Substitutions in an antibody Fv directed at a Costars domain-containing protein

The target was a Costars domain-containing protein from Agaricales: MRWRFEVRVRTLFLLQMSLNTAHEIEILKNAIKDNGTTGSDGKKSVAYGILFDKTANTLEALNGTLRAAKRQKKVAFDAELLMMPRDKDVQVTLLED

The starting Fv, with heavy (H:) and light (L:) chains each numbered sequentially, was: VH: EVQLQQSGAELVRPGALVKLSCKASGFNFKIYLMHWVKQRPEQGLELIGWILPLVGIAIYDPKFQDKASITADTSSNTAYLQLSSLTSEDTAVYYCARDSHGSLYYWGQGTTLTVSS VL: DIKMTQSPSSMSASLGESVTITCKASRDVDDFLSWYQQKPWKSPKTLIYYADVLADGVPSRFSGSGSGQDYSLTISSLESDDTATYYCLQNYLGPATFGSGTKLELK

Folding the sequences together gives this model.
Amino acid sequence: MRWRFEVRVRTLFLLQMSLNTAHEIEILKNAIKDNGTTGSDGKKSVAYGILFDKTANTLEALNGTLRAAKRQKKVAFDAELLMMPRDKDVQVTLLED
Amino acid sequence: EVQLQQSGAELVRPGALVKLSCKASGFNFKIYLMHWVKQRPEQGLELIGWILPLVGIAIYDPKFQDKASITADTSSNTAYLQLSSLTSEDTAVYYCARDSHGSLYYWGQGTTLTVSS
Amino acid sequence: DIKMTQSPSSMSASLGESVTITCKASRDVDDFLSWYQQKPWKSPKTLIYYADVLADGVPSRFSGSGSGQDYSLTISSLESDDTATYYCLQNYLGPATFGSGTKLELK
């Protein structure tokens, strides 16, 4: 009983994390593509400040989405923690479309 | 923008049943956990439980298993907390809060429930 | 069930000082630790999630640190607006557990 309850709780928690994180990462990718510039390597990059402004109404926890996307190797940026306004010029690069 | 609008204050008698609501807007209601949190006067925060609206399955802290019933209506983007067999211990503010990245990132304004004889 | 031990239960500090609030989990919570500020008669406000990520609009004088079982919230350069009660929350694979709270007052 308790083992099945714990499995159910874990499964539902992980399901919602998987679904809403994937949804948020797609919003992030589209924001980079729509507002970024293409480098010589063919990859799109956008300044964090622009991304922060453009996702204000669609990604409520932008830094959480960025951390998840970076750990999945879908974006790259040179910082452990991004903060406005300090990091407004840090480039966020789309690695995987 | 994410918004959680909770129903108004309730004054009820012991032994009654009450159903509180939390109407969501500005996000995909189905795929985020909705939490319910209790705070008695001058006390800390207690998790009652949560629901994943996509599947309609609620999970409860053991202390609330026989007190609370959490449901969600995906056609109206509304979560509900039903409390039964009310006593003075149920007098509290009740919050709904949406999960984001494992935190209760967005909070409703709270609903004050007063159970008075 | 994961027990959270938050300390201190209350504290007093002067403007411009730095304070640290701690939460210890009874097991590893894998950085699923968040911090909330609550003022009287108001909903809690998210300060920090993922142990160290600032929520949008939160001043950088708030910082989170820690890993595993031991986590801290540091508030530097205290301002009068920081008078509040602070809570930690673990939310590792559910069910979530709040710390007991820390009431911060400015002298």

All structures and effects on binding were computed, and none has been checked by experiment.

Trial 1. H:V55A shortened a CDR-H2 valine that only grazed target L12 (target residues carry no prefix). The substitution was predicted to be severely damaging and was discarded. No reliable binding pose emerged, a result that so marginal a contact did not explain.

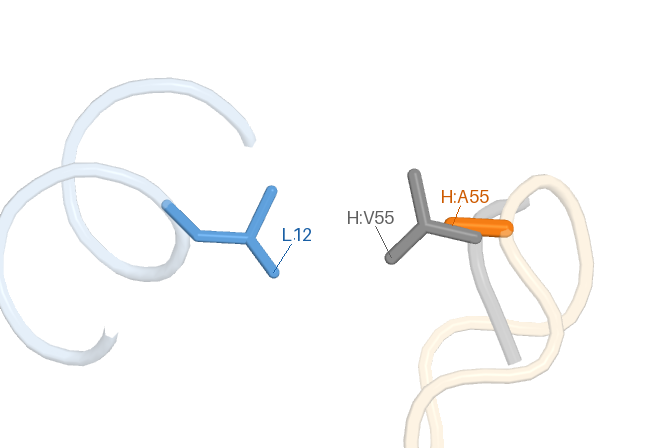
H:V55A beside target L12, with the old side chain gray, the new one orange and target residues blue. Each close-up shows one of several predicted models, with close polar atoms joined by dashes; the discussion ignores those that don't recur across predictions.

Trial 2. L:V53L lengthened a CDR-L2 side chain that rested against N63 and R67. It was computed to be favorable and entered the parent sequence. Leucine kept both partners, while H:V2 lost contact with E60. Its longer reach may have fitted the aliphatic stem of R67 more closely.

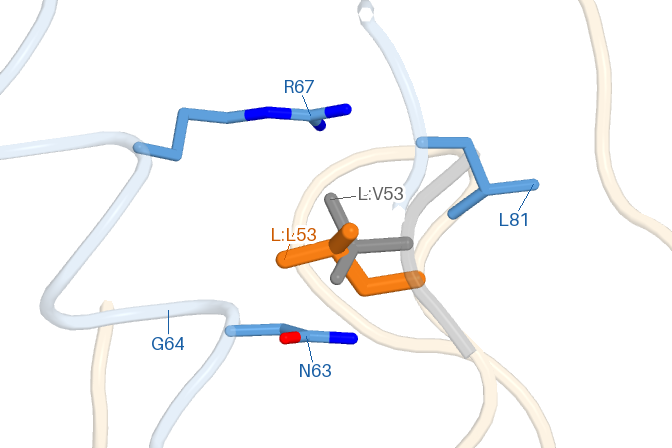
L:V53L with target N63, G64, R67 and L81.

Trial 3. H:L52F replaced a CDR-H2 leucine lying against helical L15 and Q16. The variant ranked better and became the parent sequence. Phenylalanine met the same residues, perhaps covering them more fully with its broad ring. Elsewhere, L:R27 gained a salt bridge to E6 and L:N91 contacted F13, while H:I59 left L12.

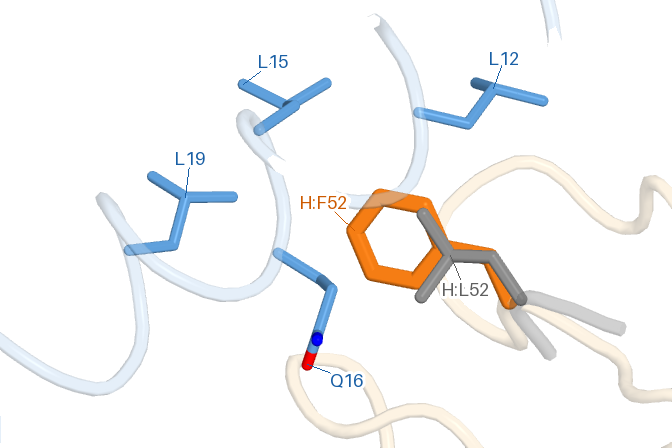
H:L52F with target L12, L15, Q16 and L19.

Trial 4. H:I31L/H:F52L/H:H101Y/L:L53V combined two new substitutions with reversal of the previous two. H:I31 had touched L19, N20 and H23, while H:H101 had hydrogen-bonded to E24 and T65 and lain against G64. The variant was far less likely to bind, by the model, and was dropped. It could not be placed confidently on the target. The reversions probably contributed, but the effects of the new residues could not be separated.

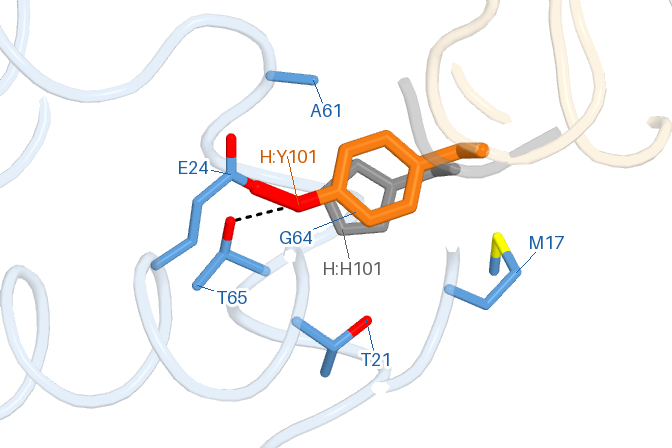
H:H101Y with target M17, T21, E24, A61, G64 and T65.

Trial 5. H:Y32D removed a CDR-H1 tyrosine that leaned on N20 and hydrogen-bonded to E24. It was predicted to destabilize the complex greatly and was rejected. No dependable pose remained. Presumably aspartate sacrificed both ring packing and a hydrogen-bond donor while bringing negative charge near E24.

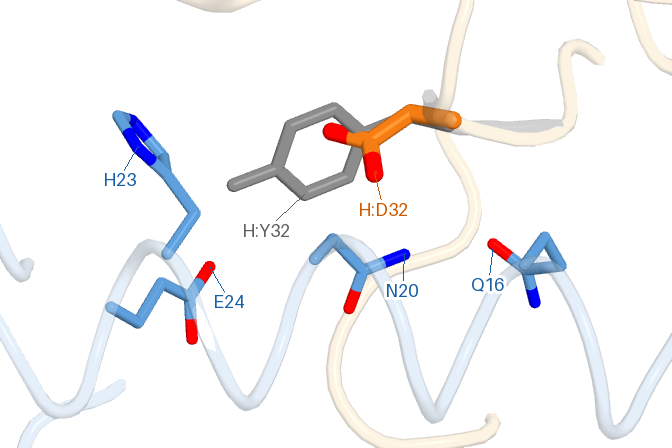
H:Y32D laid onto the parent pose, with target Q16, N20, H23 and E24.

Trial 6. H:L33F/H:S100P/L:L93Y/L:G94L altered three loops. H:L33 had contacted F13 and Q16, and L:L93 had contacted E6; H:S100 had only brushed A61, as L:G94 had F5 and V9. The combination ranked far worse and was set aside. H:F33 added L12, H:P100 grazed E24 and L:L94 met V9 and F13, but L:Y93 found no steady partner. The L:R27 salt bridge and the contact of L:N91 with F13 disappeared. Added bulk or a stiffer CDR-H3 may have disturbed the fit, though no single cause was isolated.

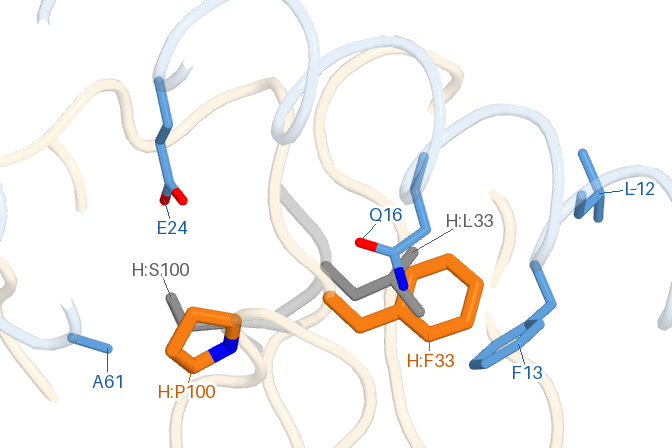
H:L33F/H:S100P with target L12, F13, Q16, E24 and A61.

Trial 7. H:Y106H exchanged a CDR-H3 tyrosine that lay against E60 and hydrogen-bonded to it. The substitution was predicted to be advantageous and was retained. Histidine stayed against E60. Its smaller polar ring may have suited the carboxylate, although no new contact accounted for the gain.

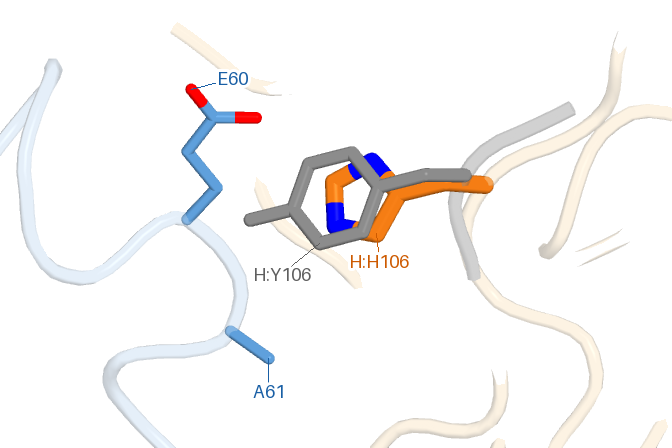
H:Y106H with target E60 and A61.

Trial 8. L:Y50K replaced a CDR-L2 tyrosine in light contact with M17 and R67. Computed to be strongly unfavorable, it was not kept. The model settled on no convincing pose, possibly because lysine brought positive charge near R67 and R71.

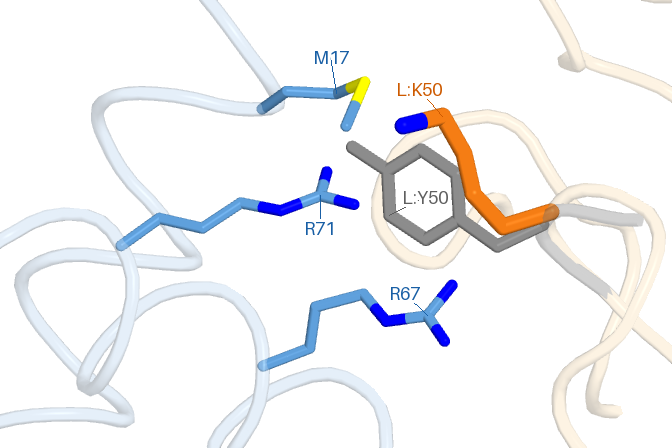
L:Y50K laid onto the parent pose, with target M17, R67 and R71.

Trial 9. L:L53A trimmed the leucine lying against N63 and R67. The variant ranked worse, so leucine stayed. Alanine scarcely reached R67 and L81, although L:D56 gained a hydrogen bond to the L62 backbone. With leucine ahead of both valine and alanine, this position appeared to reward nonpolar reach.

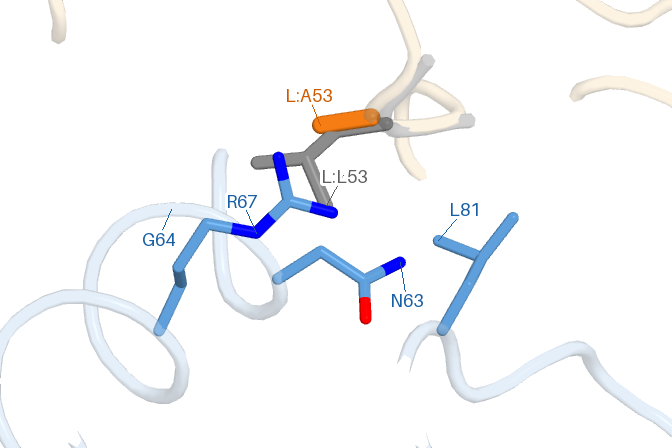
L:L53A with target N63, G64, R67 and L81.

Trial 10. L:D56E extended a CDR-L2 aspartate that touched target F52. It was predicted to be tolerated, with essentially no change, and the parent sequence stood. Glutamate kept that contact. The L:Y50 backbone gained a hydrogen bond to R67, while L:Y49 lost its bond to A61 and L:L54 left N63 and M83. These shifts may have offset one another.

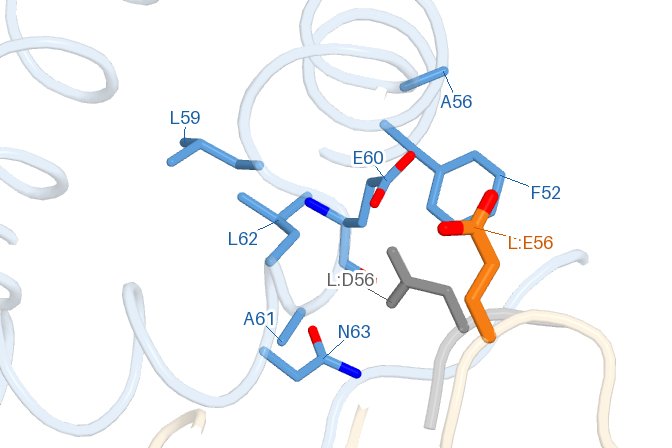
L:D56E with target F52, A56 and L59 through N63.

Trial 11. H:R98K/L:N91F/L:Y92H/L:L93S changed both CDR3 loops. H:R98 had barely reached E24, L:N91 had touched F13, L:Y92 had held R10 through packing and a backbone hydrogen bond, and L:L93 had touched E6. The set was predicted to stabilize the complex, and all four were carried forward. H:K98 formed a salt bridge with E60 and L:F91 lay against F13, whereas L:H92 and L:S93 made little contact. H:S100 gained a hydrogen bond to E60 as H:V2 lost one, and H:I59 reached R8 and L12; L:R27 and L:F32 released E6 and M17, respectively. The new charge pair and aromatic pairing plausibly outweighed the losses, but neither was tested alone.

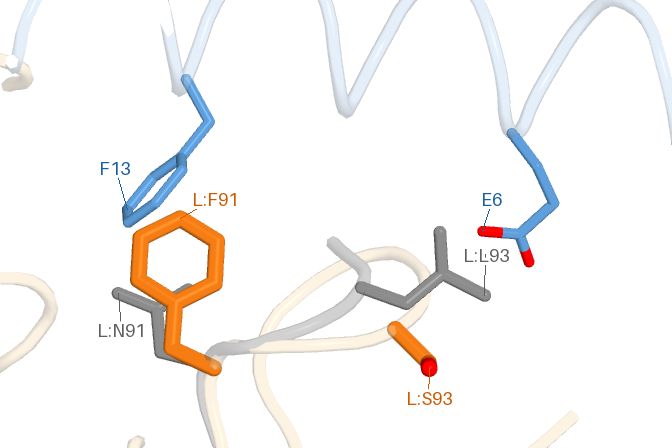
L:N91F/L:L93S with target E6 and F13.

Trial 12. H:G102R placed a long, charged side chain on a CDR-H3 glycine that skimmed F13 and M17. By the model, the variant was much less likely to bind, and it was rejected. Arginine contacted M17 and H:W50 reached F13, but H:D99 lost its hydrogen bond to Q16, L:F32 left F13 and H:I59 left R8. This suggested crowding.

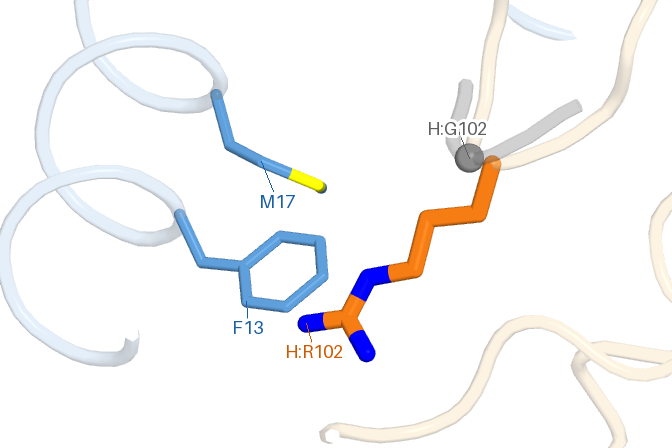
H:G102R with target F13 and M17.

Trial 13. H:G102I put a branched, nonpolar residue at the same spot beside F13 and M17. It was predicted to be highly damaging, and glycine remained. Isoleucine also met M17, and despite gains at L19 and R67, the same three interactions vanished. Such similar losses from unlike side chains implicated size or backbone geometry more than charge.

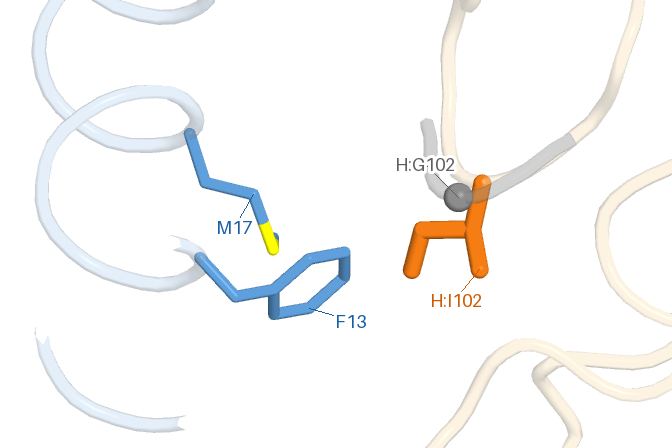
H:G102I with target F13 and M17.

Trial 14. H:L33Q introduced an amide in place of the CDR-H1 leucine resting on Q16. The change was computed to be very unfavorable and was discarded. Glutamine touched F13 and Q16, and some contacts formed elsewhere, but H:Y32, H:W50 and H:I59 lost packing against E24, V9 and F5, respectively. Burying a polar group without a hydrogen-bond partner may have been costly.

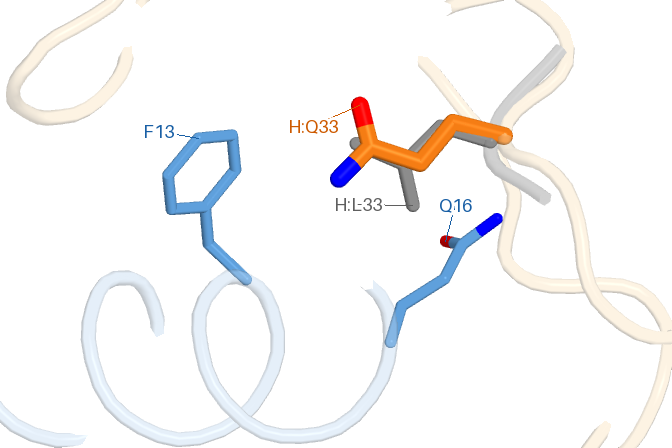
H:L33Q with target F13 and Q16.

Trial 15. H:S100Y enlarged the CDR-H3 serine that hydrogen-bonded to E60. It ranked far worse than the parent sequence and was dropped. Tyrosine hydrogen-bonded to E24, T65 and the A61 backbone, and neighbors gained contact with M17. However, the bond to E60 was lost, as was packing by H:V2 on E60, H:I59 on R8 and H:H101 on G64. The ring probably made its many contacts by displacing better ones.

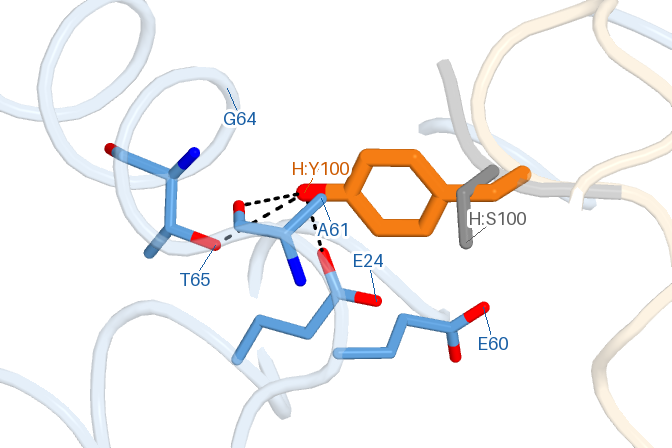
H:S100Y with target E24, E60, A61, G64 and T65.

Trial 16. H:L33N/L:L53N/L:F91L/L:G94L altered four contact positions. H:L33 had touched Q16, L:L53 had touched N63 and R67, L:F91 had lain against F13, and the L:G94 backbone had hydrogen-bonded to E6. The set was predicted to destabilize the complex severely and was not adopted. No credible pose was found. Loss of nonpolar packing was a plausible cause, consistent with trials 9 and 14, but the individual contributions remained unknown.

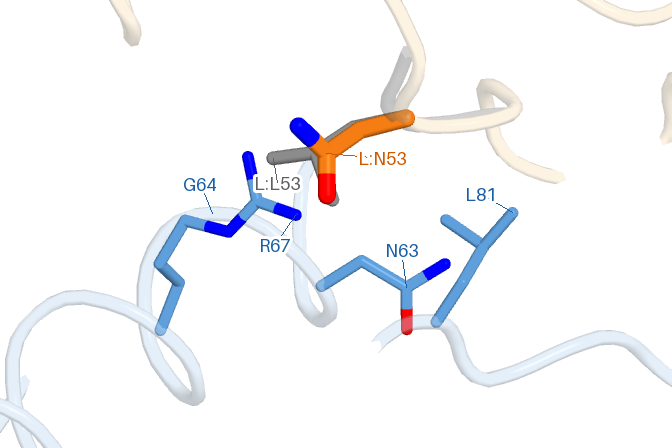
L:L53N laid onto the parent pose, with target N63, G64, R67 and L81.

The best design came from trial 11 and carried H:L52F/H:R98K/H:Y106H and L:V53L/L:N91F/L:Y92H/L:L93S. It ranked far better than the starting Fv, and its interface was predicted with confidence.

Its sequence was: VH: EVQLQQSGAELVRPGALVKLSCKASGFNFKIYLMHWVKQRPEQGLELIGWIFPLVGIAIYDPKFQDKASITADTSSNTAYLQLSSLTSEDTAVYYCAKDSHGSLYHWGQGTTLTVSS VL: DIKMTQSPSSMSASLGESVTITCKASRDVDDFLSWYQQKPWKSPKTLIYYADLLADGVPSRFSGSGSGQDYSLTISSLESDDTATYYCLQFHSGPATFGSGTKLELK

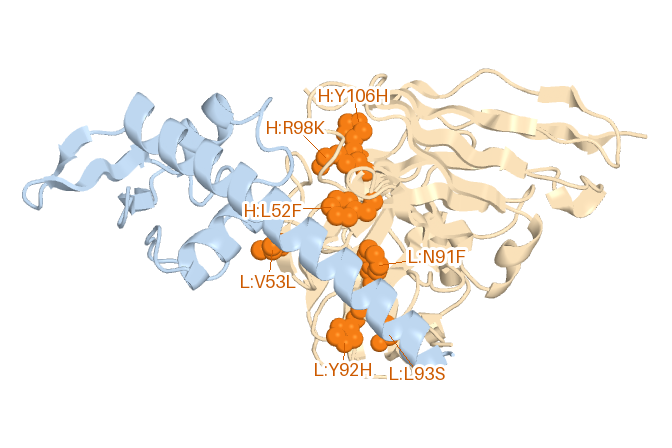
The final complex, with the target pale blue, the binder pale orange and side chains that differ from the start as orange spheres.

The predictions favored nonpolar and aromatic cover for the target helix from F5 to L19, supplied by H:I31, H:L33, H:W50, H:F52, H:I57, H:I59, L:F32 and L:F91. They paired polar target residues with complementary groups: Q16 with H:D99, E24 with the donors H:Y32 and H:H101, and E60 with H:K98, H:S100 and H:H106. Around R67, the preferred design offered the reach of L:L53, the ring of L:Y50 and the negative charge of L:D52.

The predictions also favored keeping H:V55 and leaving H:S100 and H:G102 small. They argued against an acid near E24, a base near R67, a polar replacement for H:L33, and added bulk in the middle of CDR-H3, even when that bulk created new contacts.